# Side-chain substitutions in a minibinder for an EVE domain protein

The target is an EVE domain-containing protein from Gemmatimonadetes. Its binding site consists mostly of loops, with some helix and strand, and mixes acidic and aromatic side chains. The binder is a helical miniprotein of 93 residues.

Target sequence: MPVEITGYWLAKTEPHVYSIDDLARDGETEWDGVRNYQVRNFMRDRMNPGEKILVYHSNTRVLGVYGVAEVVGPAHPDSTQFDPDSHHFDPKSSREEPRWWCPDFRYVETFGTPVTRQMMKETAGLEAINVMKRGMRLSVMPVTEEEFEIILRLGRGE

Starting binder sequence: QDEERRILRGYSLEELFDLSKAARYRIAIQDNYDPGSPEERAEARELYEQLSHQPAFEEVFYALVKALRAFRRERRRAGLPEHSRAAFREYLA

All structures and binding effects here are computed, not measured. Each variant is compared with its parent, the best design so far, and every substitution is in the binder.

## Variant 1: S20→T

In helix 2, binder S20 hydrogen-bonds to the backbone of target D85 and rests against H87. By prediction, S20→T probably leaves the binder holding the target about as tightly, and the parent stays.

Threonine keeps the contact with target H87 but loses the hydrogen bond, which suggests that this bond contributes little in the starting design.

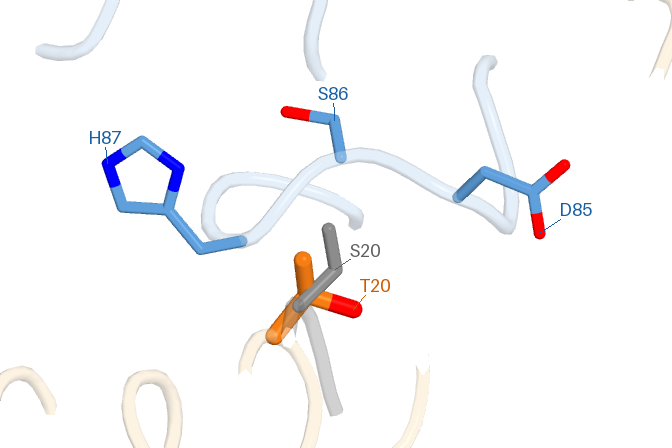
S20→T beside target D85, S86 and H87, with the old side chain gray, the new one orange and target residues blue. Throughout, dashed lines are the polar contacts of just the one model drawn; only those that persist from model to model count as bonds in the text.

## Variant 2: Y33→W

Y33, in a binder loop, lies against target R35 and W100. Carrying Y33→W, the modelled complex appears more stable, and this variant becomes the parent.

Tryptophan keeps both contacts, adds target H88, F89 and D90, and hydrogen-bonds to D90. Its larger ring system probably fills the space between these target loops more completely.

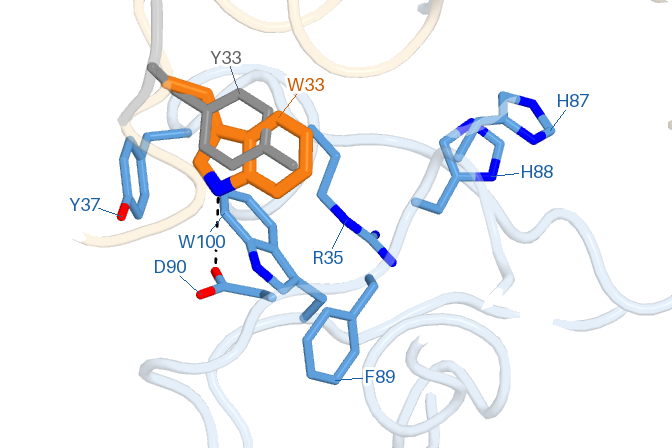
Y33→W among target residues including R35, H88, F89, D90 and W100.

## Variant 3: W33→F

Binder W33 now touches target R35, H88, F89, D90 and W100. Introducing W33→F is expected to weaken binding, so tryptophan stays.

Phenylalanine reaches only target R35, D90 and W100, and its ring offers no hydrogen bond. Among other losses, binder D34 gives up its salt bridge to target K92. Both ring size and polarity may matter here.

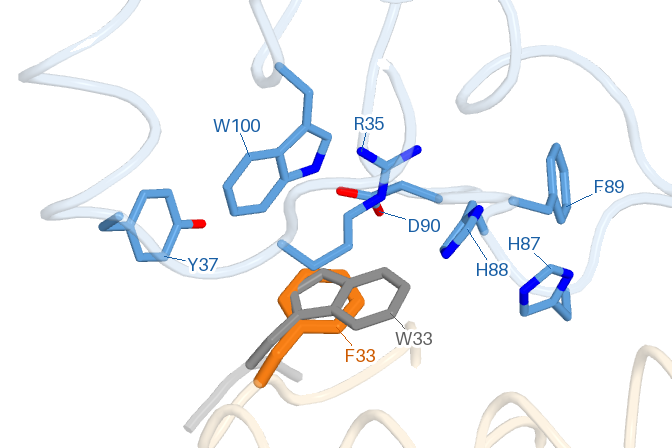
W33→F with target R35, W100 and the loop from H87 to D90.

## Variant 4: F17→R

Binder F17, in helix 2, leans on target D85. The predicted effect of F17→R is roughly neutral, and the parent is kept.

Arginine forms a salt bridge with target D85 and touches P84, while binder R72 switches its salt bridge from target D83 to D32. The new ion pair may only just repay the cost of drawing its charges out of water.

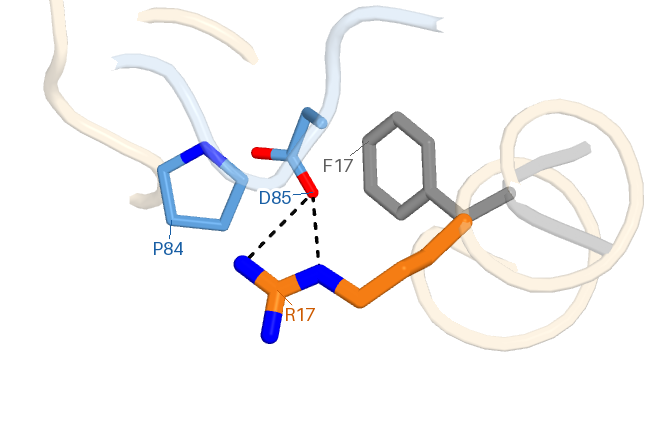
F17→R beside target P84 and D85.

## Variant 5: R73→Y

In helix 4, binder R73 lies against target D26 and forms a salt bridge with it. With R73→Y included, the binder is predicted to underperform the parent, so arginine remains.

Tyrosine instead hydrogen-bonds to target E28 and contacts T29, E30 and D104. Elsewhere, binder I27 and D31 lose touch with target R35. The new contacts apparently cannot make up for the lost charge pair and packing.

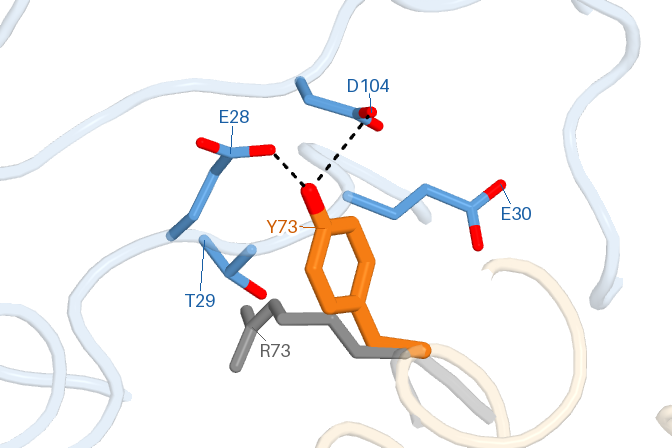
R73→Y near target E28, T29, E30 and D104, with the parent superimposed on the variant's pose.

## Variant 6: F61→I

Binder F61, also in helix 4, sits against target H87. The model suggests that F61→I loosens binding, and the substitution is dropped.

Isoleucine only grazes target H87, and binder S20 loses its packing against that histidine too. A short, branched side chain probably cannot cover it as the phenyl ring does.

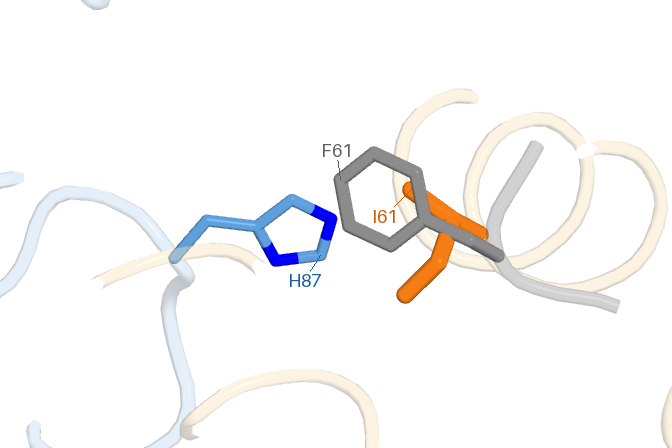
F61→I next to target H87.

## Variant 7: E40→Y

Binder E40, in helix 3, makes only glancing contact with target P91. With E40→Y, the computed complex appears less stable than the parent's, so glutamate is retained.

Tyrosine's contact with the proline is just as marginal, and binder I27 no longer meets target R35. These small changes do not clearly explain the result.

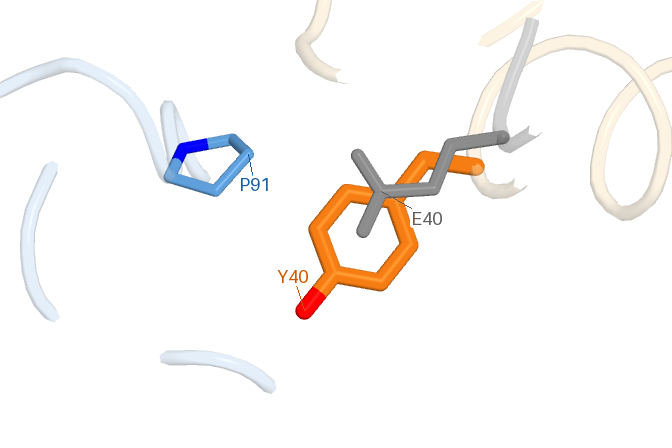
E40→Y next to target P91.

## Variant 8: R73→E

Binder R73 still pairs with target D26. Adding R73→E is expected to make binding far weaker, and the parent stands.

The variant cannot be placed reliably on the target, so its contacts are unknown. Repulsion from target D26 and nearby acidic residues is a plausible cause, consistent with the smaller penalty for uncharged tyrosine.

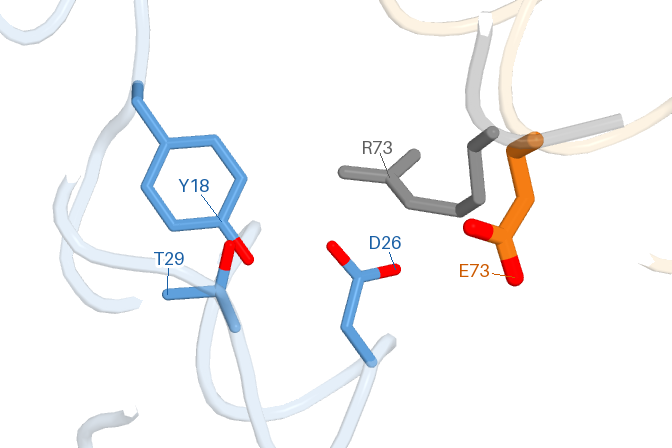
R73→E near target Y18, D26 and T29, with the variant superimposed on the parent's pose.

## Variant 9: K66→M

In the parent, K66 of helix 4 just brushes target H16 and V17. The computed effect of K66→M is strongly unfavorable, so lysine stays.

No dependable binding arrangement emerges, and the parent's light contacts do not explain so large a loss. In the starting design, however, this lysine forms a salt bridge with target D22, so its charge may be what matters.

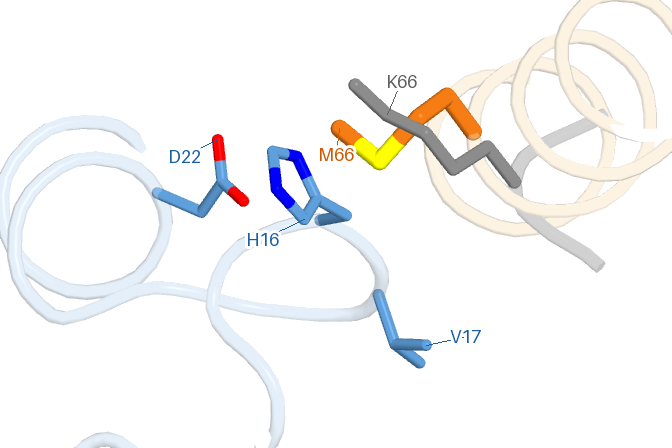
K66→M with target H16, V17 and D22.

## Variant 10: L68→M

Binder L68, in helix 4, has no consistent contact with the target. With L68→M in place, the binder is predicted to outbind the parent, and the substitution is carried forward.

Methionine reaches target D85, probably because its side chain is longer and more flexible. Binder R72 also trades target D83 for D32, but the same switch accompanies the neutral F17→R, making the new packing the likelier explanation.

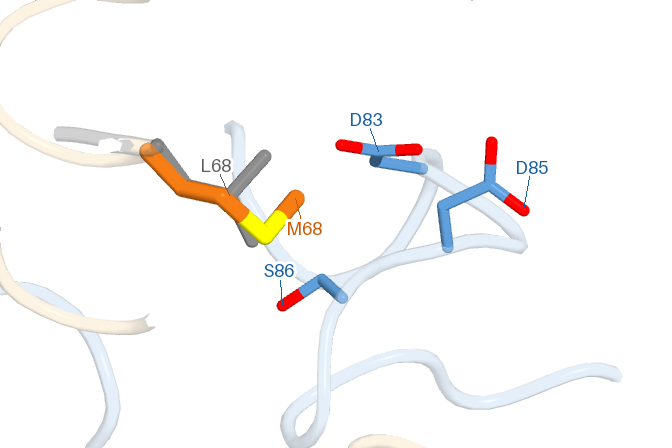
L68→M beside target D83, D85 and S86.

## Variant 11: W33→Y

In the new parent, W33 still spans target R35, W100 and H88 through D90. By prediction, W33→Y probably leaves the binder less tightly bound, so tryptophan is kept.

Tyrosine touches only target R35 and W100, with no hydrogen bond to D90. Both smaller aromatics thus fall short, pointing to the reach and NH donor of the indole ring.

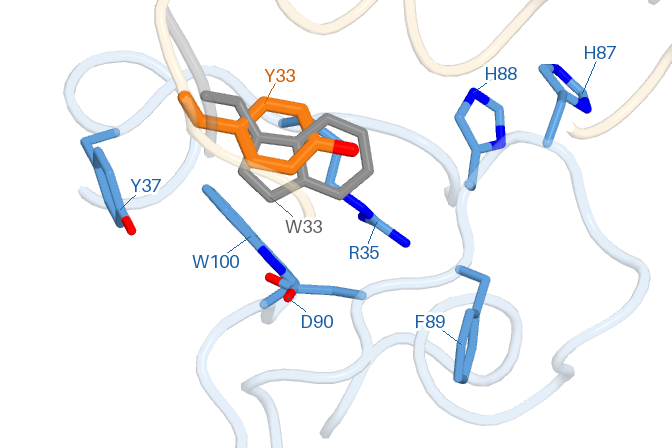
W33→Y among target residues including R35, H88, F89, D90 and W100.

## Variant 12: R69→P

From helix 4, binder R69 contacts target Y18, hydrogen-bonds to T29 and the E30 backbone, and forms a salt bridge with D32. Carrying R69→P, the modelled complex appears far less stable, and the variant is set aside.

Its position on the target is uncertain. Proline cannot reproduce arginine's polar interactions and also tends to break helices, so either effect could be responsible.

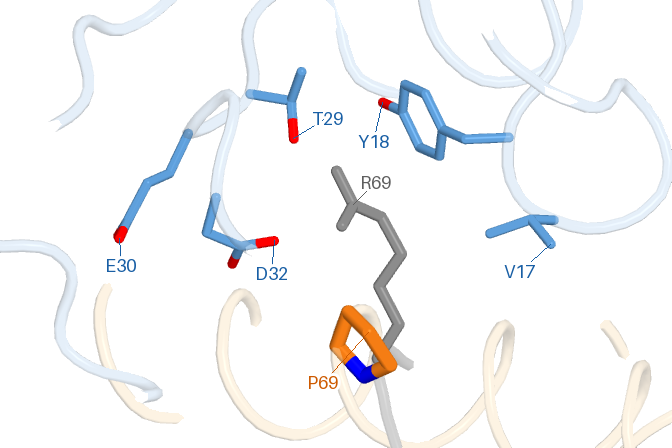
R69→P with target V17, Y18, T29, E30 and D32.

## Variant 13: F61→H

The ring of binder F61 rests on target H87. Introducing F61→H is expected to weaken binding, so phenylalanine remains.

Histidine preserves that contact, although binder R73 loses its hydrogen bond to the target D26 backbone and sits near the like charge of target R25. Together with the isoleucine result, this suggests that position 61 needs both size and hydrophobicity.

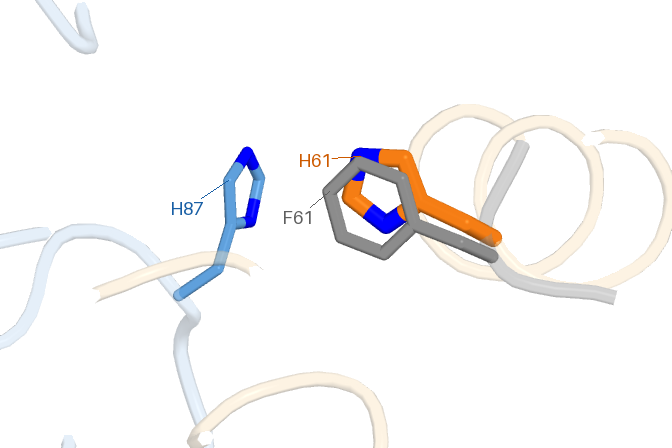
F61→H next to target H87.

## Variant 14: V65→A

Binder V65, in helix 4, touches target V17 and H87. The predicted effect of V65→A is favorable, and this variant becomes the parent.

Alanine touches only target V17, but other residues gain contacts. Binder S20 hydrogen-bonds to target H87, binder L64 settles against that same histidine, and binder I27 reaches target H88. Removing bulk seems to let the target loop seat more closely between helices 2 and 4.

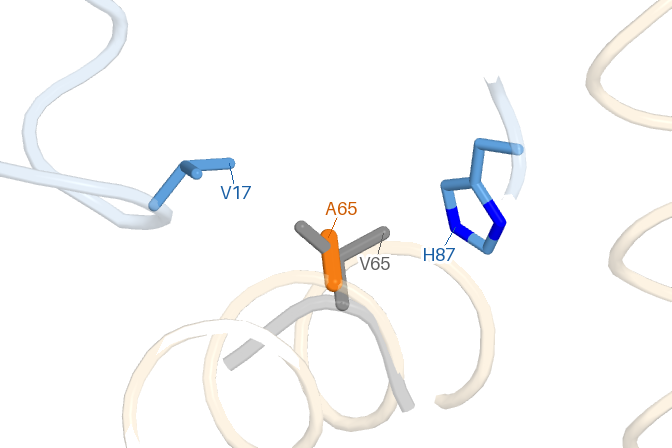
V65→A with target V17 and H87.

## Variant 15: S20→H

Binder S20 now hydrogen-bonds to target H87 and the D85 backbone. With S20→H included, the binder is predicted to fall far behind the parent, so serine stays.

Histidine keeps both bonds, adds one to the target H87 backbone, and presses against D85, S86 and H87. These contacts do not account for the loss, though the ring may crowd a space that suits a small residue. More contacts need not mean a better interface.

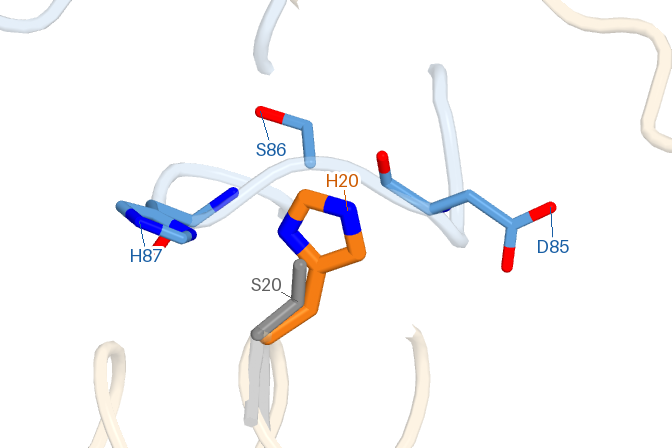
S20→H beside target D85, S86 and H87.

## The final design: Y33→W + L68→M + V65→A

The best design is variant 14, which carries all three retained substitutions. It is predicted to bind far better than the starting design, and its interface is modelled with confidence.

Final binder sequence: QDEERRILRGYSLEELFDLSKAARYRIAIQDNWDPGSPEERAEARELYEQLSHQPAFEEVFYALAKAMRAFRRERRRAGLPEHSRAAFREYLA

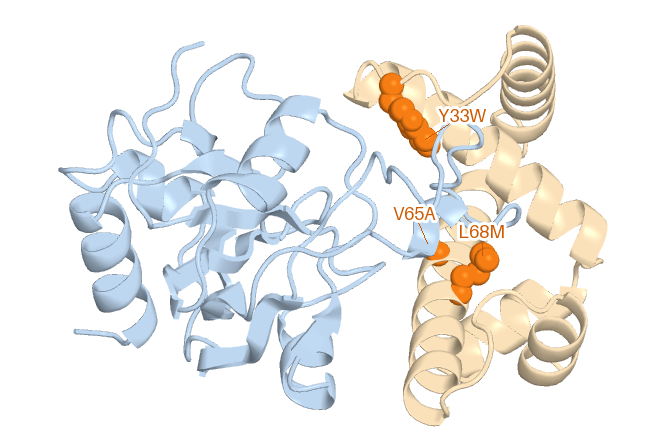
The final complex, with the target pale blue, the binder pale orange and the side chains of W33, A65 and M68 as orange spheres.

## What this target wants from a binder

The predictions favor a close fit around the target loop from D85 to D90. On the binder, that means tryptophan at 33, a nonpolar aromatic ring at 61, methionine's reach at 68, and small side chains at 20 and 65 that leave room for target H87. Binder R24 also grips this loop, and binder Y62 hydrogen-bonds to target E14 and N59, although neither position is tested.

The predictions also favor positive charge along helix 4, where binder K66, R69 and R73 meet target D22, D32 and D26, respectively. They argue against removing or reversing those charges, placing proline in that helix, shrinking the ring at 33, or putting a bulky ring at 20 or 40.